# Side-chain changes in a minibinder against YfiT

The target is the bacterial metal-dependent hydrolase YfiT.

Target sequence: MPSIPAAHREAFEAYLAGPSRIREAVTGLDQTRLSQRPAGSEWSVRDVIIHLSDAELVRAERLRRIVAEESPELRPFDQDLWKRRLAYLWRDPELALTLLELLCHANAELLRQLDAAGWERSGLHPEFGPMTVGRLVRLGADHFADHAAHIRALRNALAETPRA

Starting minibinder: MNTLDIVDELAKEFSPEDIEALRELVDYLAEKFGISRGAPASELGELSRTQAFNDVYLEFKAKYGEKYPNLDPVAVALVQKARAQ

The predicted pose of the binder on its target:
């Protein structure tokens, strides 16, 4: 089987480790604080968890289009609209974490089968322009790191807040 | 167990302001969906699984969320207990 190209290996490893880092970031948070928004935040930890799962559904679809189709158009999504309309407050965060892990592992299986040319295939994002497989993976790794830090920041802010 | 029994139980864990928010929420849901305030908690549990419930909750939050900054966690606690019935 082809190996991950050297130029993409660090991003691939960071991407694959992302879901476990999210689980580490949320470990030990009680149910009340899970849904609480600290002052100045529009997002709870629950919202971030559900968002990560939905964003990964979008990444999984983009990966498959880029690999299978010629220069597919990559439709963006409005994360604040999705939070409201997809009922994030009432969704099960454990189901979302499980789905996130499965999507990341399924994407990794596909990525391991690509040769170097496959990693250079691209789609077109209306704001960001050409989106190669390699760039999609780097953005995925960065997305996990940013939200793990986001979760930790939300938890720190909540630590000084009385229970509801 | 009815919805108001759950609100009384949550009063042991949440502030009086949070319980005020829950009572206003229960009243709002009762009017919007035409259900009794004393309806079985399982009825609220099933209602909470619908898109209509989410829409009405967001409407309530738009009107009263600034008054009740802790609304989301206490509402989730109510819904979780109702769904467990």
């Amino acid at each position: 089987m082809p190996s991950i190209p050297a130029a993409h290996r660090e991003a691939f490893e960071a991407y694959l480790a992302g879901p476990s880092r999210i689980r580490e970031a949320v470990t030990g948070l009680d149910q009340t604080r899970l849904s609480q928004r600290p002052a100045g935040s529009e997002w709870s930890v629950r919202d971030v968890i559900i968002h990560l799962s939905d964003a990964e559904l979008v990444r999984a679809e983009r990966l498959r289009r880029i690999v299978a189709e010629e220069s597919p158009e990559l439709r963006p999504f409005d994360q604040d609209l999705w939070k409201r309309r997809l009922a994030y407050l009432w969704r099960d965060p454990e189901l979302a974490l499980t789905l996130l892990e499965l999507l990341c592992h399924a994407n990794a299986e596909l990525l391991r089968q690509l040769d170097a040319a496959g990693w250079e295939r691209s789609g077109l994002h209306p704001e960001f322009g050409p989106m190669t497989v390699g760039r999609l993976v780097r953005l995925g790794a960065d997305h996990f790191a940013d939200h793990a830090a986001h979760i930790r920041a939300l938890r720190n802010a909540l630590a000084e807040t009385p229970r509801a | 167990m009815n919805t108001l029994d759950i609100v009384d139980e949550l009063a042991k864990e949440f502030s009086p302001e949070d319980i005020e928010a829950l009572r206003e929420l229960v009243d709002y849901l009762a009017e919007k969906f035409g259900i009794s305030r004393g309806a079985p908690a399982s009825e609220l549990g099933e209602l909470s699984r619908t898109q209509a419930f989410n829409d009405v909750y967001l409407e309530f939050k738009a009107k009263y969320g600034e008054k009740y900054p802790n609304l989301d966690p206490v509402a989730v606690a109510l819904v979780q207990k109702a769904r467990a019935q």

All structures and effects described here are computed predictions, and none has been measured in a binding experiment.

## D72W

Computed binding goes down sharply with D72W. In the starting design, Asp72 of the binder's fifth helix forms a salt bridge with target Arg37 and rests against target Leu89. The mutant has no reliable pose, so its contacts cannot be read. Tryptophan removes the negative charge and adds considerable bulk, either of which could be responsible.

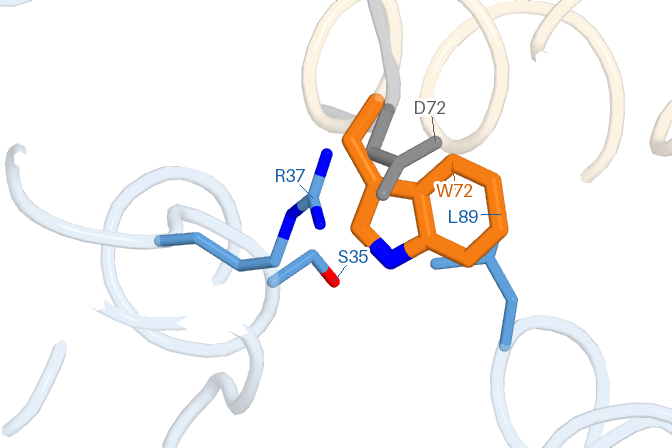
D72W is overlaid on the earlier design's pose, with the old side chain in gray, the new one in orange, and target Ser35, Arg37 and Leu89 in blue. In every panel, a dashed line is a polar contact in that particular model; some don't hold up in repeat predictions, and the text doesn't count them.

## F14Q

With F14Q, computed binding goes down. Phe14, in a binder loop, only grazes target Thr32, and glutamine makes no lasting contact with the target. So small a contact hardly explains the loss; the aromatic ring may also support the binder's own fold.

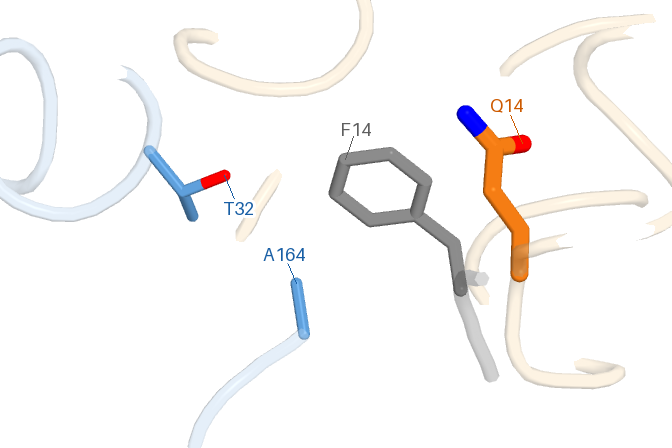
F14Q is shown with target Thr32 and Ala164.

## N54I

N54I sends computed binding far down. Asn54, on the binder's fourth helix, hydrogen-bonds to the target's Arg84 backbone and to its Trp90, while lying against Ala87 and Trp90. Isoleucine keeps only the Ala87 contact. Its hydrocarbon side chain cannot form hydrogen bonds, which probably accounts for much of the drop.

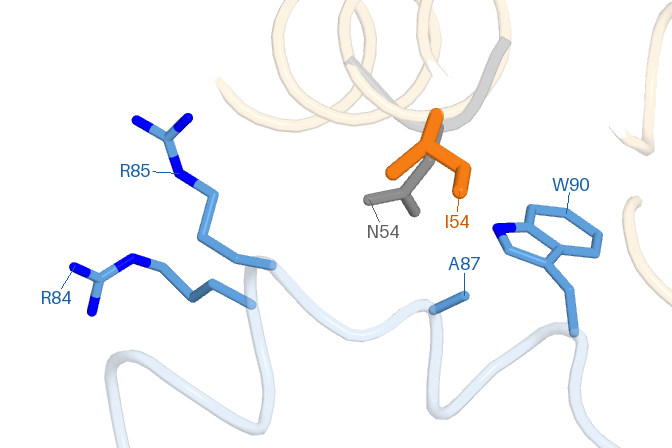
N54I is shown with target Arg84, Arg85, Ala87 and Trp90.

## N54D

Computed binding also goes down steeply for N54D, and no dependable pose emerges. Aspartate has nearly the shape of asparagine, but it is charged and lacks the amide NH2 that can donate a hydrogen bond to a backbone carbonyl. Together, the two substitutions suggest that binder position 54 needs a neutral side chain able to both donate and accept hydrogen bonds.

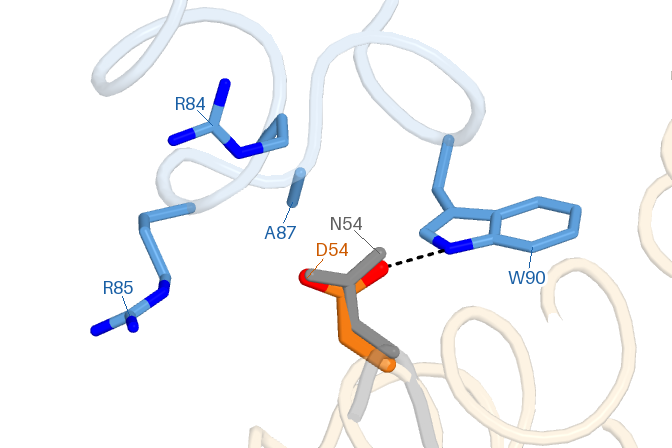
N54D is shown with target Arg84, Arg85, Ala87 and Trp90.

## Q51L

Q51L makes computed binding go up. Gln51, on the binder's fourth helix, hydrogen-bonds to the backbone of target Arg85, whereas leucine merely brushes target Arg85 and Ala87. The contacts do not explain the gain, though leucine favors helices and costs less to remove from water. This mutant becomes the working design.

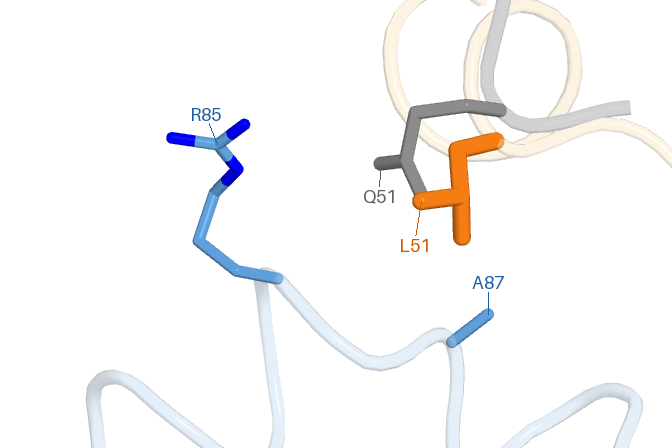
Q51L is shown with target Arg85 and Ala87.

## D72E

Relative to the new working design, computed binding goes down with D72E. Binder Glu72 keeps the salt bridge to target Arg37 and the contact with target Leu89, and it also lies against Arg37. Charge alone is evidently not enough. The extra methylene may make the ion pair harder to position or costlier to hold still.

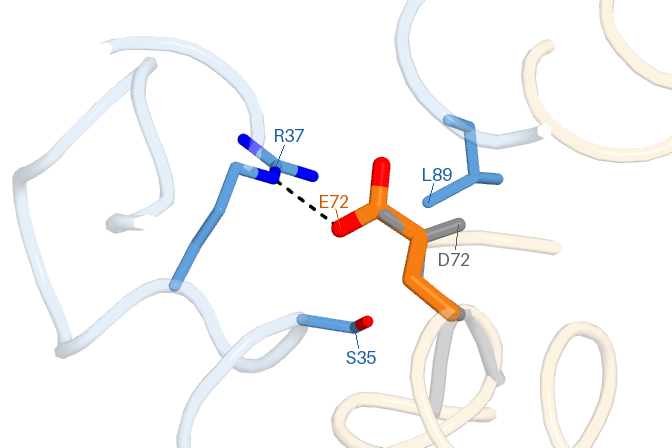
D72E is shown with target Ser35, Arg37 and Leu89.

## Y57Q

The Y57Q mutant sees computed binding go down. Tyr57, on the binder's fourth helix, covers both Leu89 and Trp90 of the target, while glutamine reaches only Trp90. A broad aromatic ring seems better suited to this hydrophobic pair than a slender polar chain.

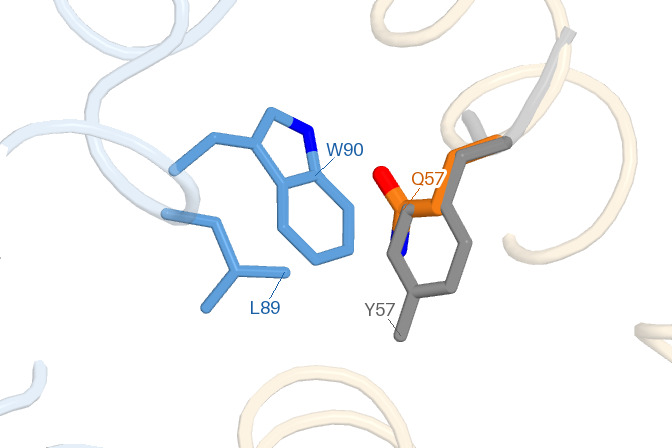
Y57Q is shown with target Leu89 and Trp90.

## V76I

Computed binding goes a long way down with V76I. Val76, on the binder's fifth helix, sits against target Leu89 and Trp90. Isoleucine retains both and reaches target Ser35, but binder Pro73 loses its contact with target Thr32. The space may already be full, so that one more carbon nudges the helix out of place.

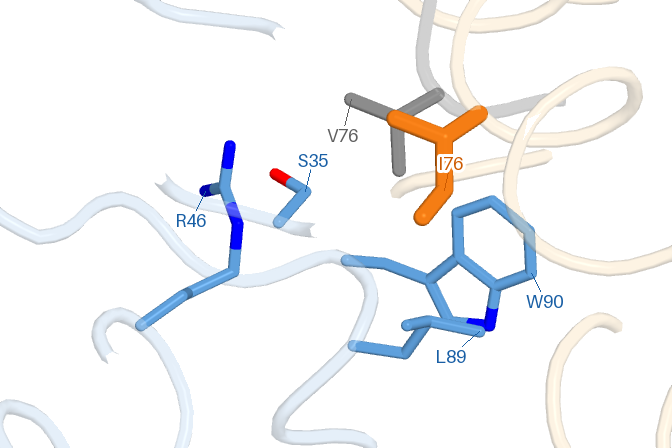
V76I is shown with target Ser35, Arg46, Leu89 and Trp90.

## V7I

V7I leaves computed binding about level. Position 7 lies in the binder's first helix, where neither valine nor isoleucine makes steady contact with the target. The added carbon appears harmless away from the interface, and the working design keeps valine.

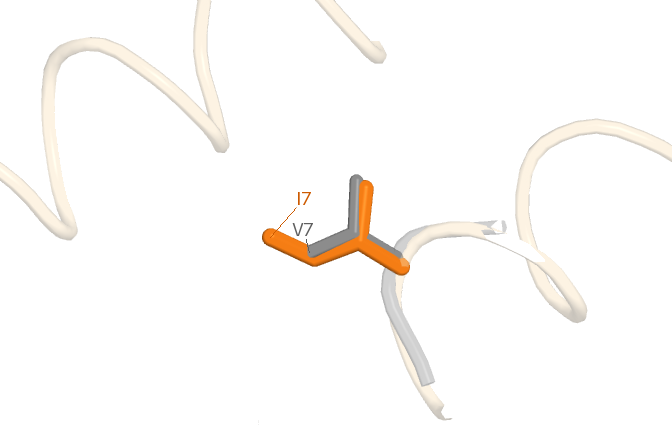
V7I is shown with no target residue near enough to draw.

## N70Y

For N70Y, computed binding goes up. Asn70, in the binder loop before the fifth helix, has only glancing contact with target Gln36. Tyrosine lies against both Gln36 and Arg163, near the end of the target chain. An aromatic face pairs well with flat amide and guanidinium groups, and the wider contact plausibly explains the gain. Tyr70 joins Leu51 in the working design.

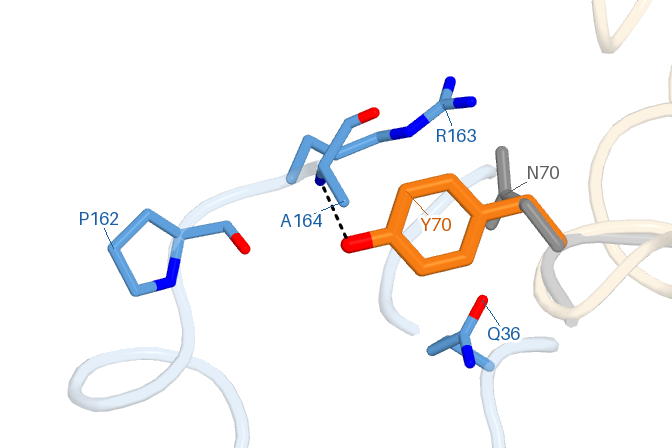
N70Y is shown with target Gln36, Pro162, Arg163 and Ala164.

## V79P

V79P drives computed binding steeply down. Val79, on the binder's fifth helix, touches target Trp90, as does the proline that replaces it, but binder Gln80 loses a hydrogen bond to target Gln31. Proline has no backbone NH to maintain helical hydrogen bonding, so distortion of the helix is a likely cause.

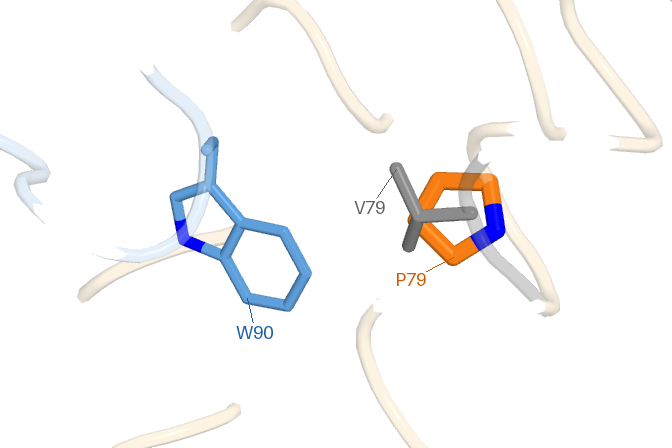
V79P is shown with target Trp90.

## D72Q

Computed binding goes down heavily with D72Q. Binder Gln72 replaces the salt bridge to target Arg37 with a hydrogen bond, bonds to the backbone of target Ser35, and lies against target Arg37 and Leu89. Binder Ser15 also gains a hydrogen bond to target Arg163, yet these additions do not compensate. Both neutral replacements at position 72 bring large losses and glutamate a smaller one, suggesting that negative charge matters most and short reach also counts.

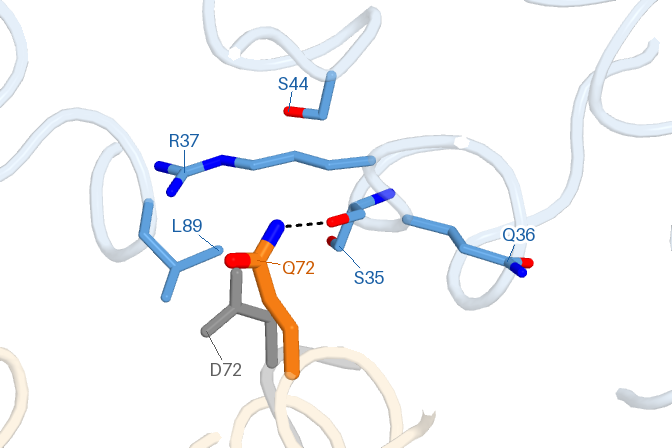
D72Q is shown with target Ser35, Gln36, Arg37, Ser44 and Leu89.

## Q80T

With Q80T, computed binding is essentially unchanged. Gln80, on the binder's fifth helix, hydrogen-bonds to target Gln31, while threonine has no persistent target contact. The bond appears dispensable, so its loss is unlikely to explain the V79P result. The working design retains glutamine.

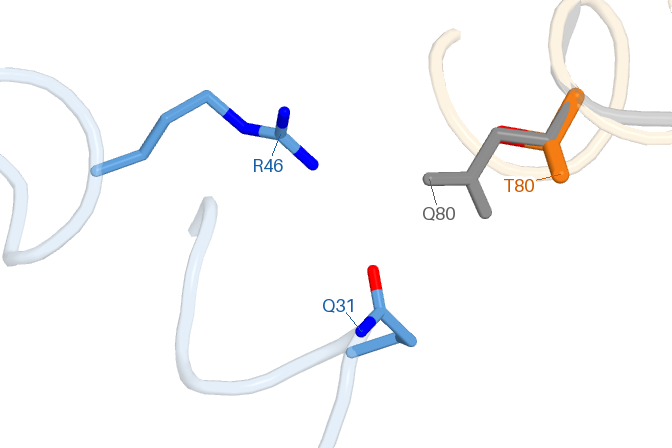
Q80T is shown with target Gln31 and Arg46.

## K61A

Computed binding goes up when K61A is introduced. Lys61, on the binder's fourth helix, holds a positive charge close to target Arg37. Alanine makes no steady target contact, and the backbone of binder Pro69 gains a hydrogen bond to target Gln36. Relief of repulsion is the likely benefit, perhaps allowing the neighboring loop to settle. The change is carried into the working design.

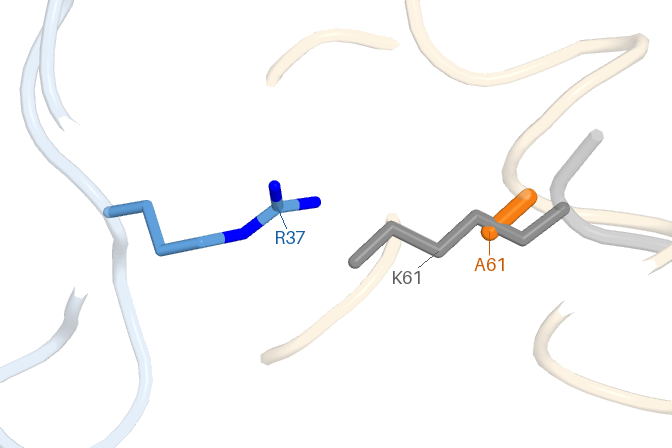
K61A is shown with target Arg37.

## P73F

P73F takes computed binding far down. Pro73, early in the binder's fifth helix, nestles against target Thr32, Ser35 and Gln36. Phenylalanine keeps Thr32 and Gln36 but trades Ser35 for Ala164, and binder Pro69 and Tyr70 both lose their hold on target Gln36. New contacts, a salt bridge from binder Asp55 to target Arg85 and binder Val76 against target Ser35, do not offset the change. The large ring probably displaces the adjoining binder loop.

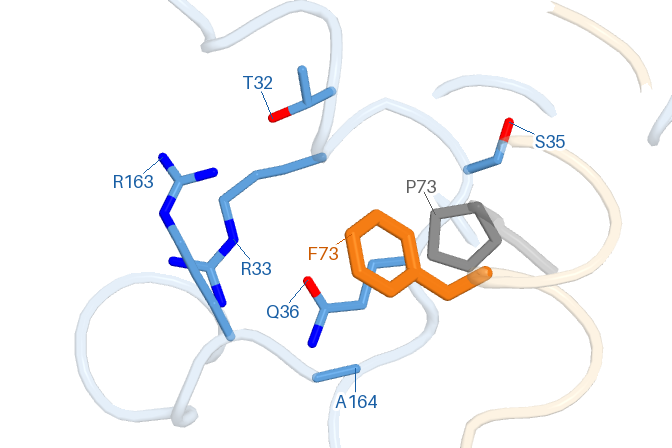
P73F is shown with target Thr32, Arg33, Ser35, Gln36, Arg163 and Ala164.

## The final design

The best design combines Q51L, N70Y and K61A. Its computed binding is far above that of the starting design, and its interface is predicted with confidence.

Final sequence: MNTLDIVDELAKEFSPEDIEALRELVDYLAEKFGISRGAPASELGELSRTLAFNDVYLEFAAKYGEKYPYLDPVAVALVQKARAQ

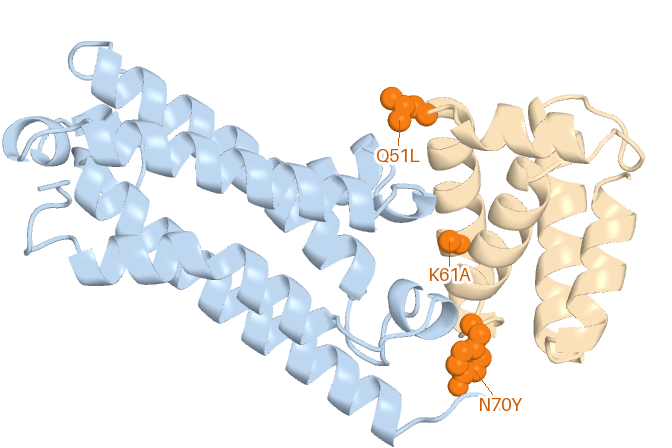
The whole final complex shows the target in pale blue, the binder in pale orange, and the side chains that differ from the start as orange spheres.

## What the predictions favor against YfiT

The predictions favor a binder that surrounds target Leu89 and Trp90 with closely fitted hydrophobic side chains: aromatic Phe53 and Tyr57, and compact Val76 and Val79. Beside them, binder Asn54 supplies a neutral amide for the target's Arg84 backbone and Trp90, while binder Leu58 rests on Arg84. Leucine is preferred to glutamine at binder position 51, for reasons the contacts leave open.

Target Arg37 is best met by a short acid at binder position 72, with a small neutral residue at 61. Target Gln36 suits the binder's Pro69 backbone, compact Pro73 and aromatic Tyr70. That tyrosine also reaches target Arg163, which forms a salt bridge with binder Asp18 in the final model.

The models disfavor positive charge near target Arg37, extra bulk at binder positions 72, 73 and 76, proline at 79, and replacing the amide at 54 or the rings at 14 and 57. Additional contacts alone do not ensure stronger predicted binding; charge and fit appear to matter more.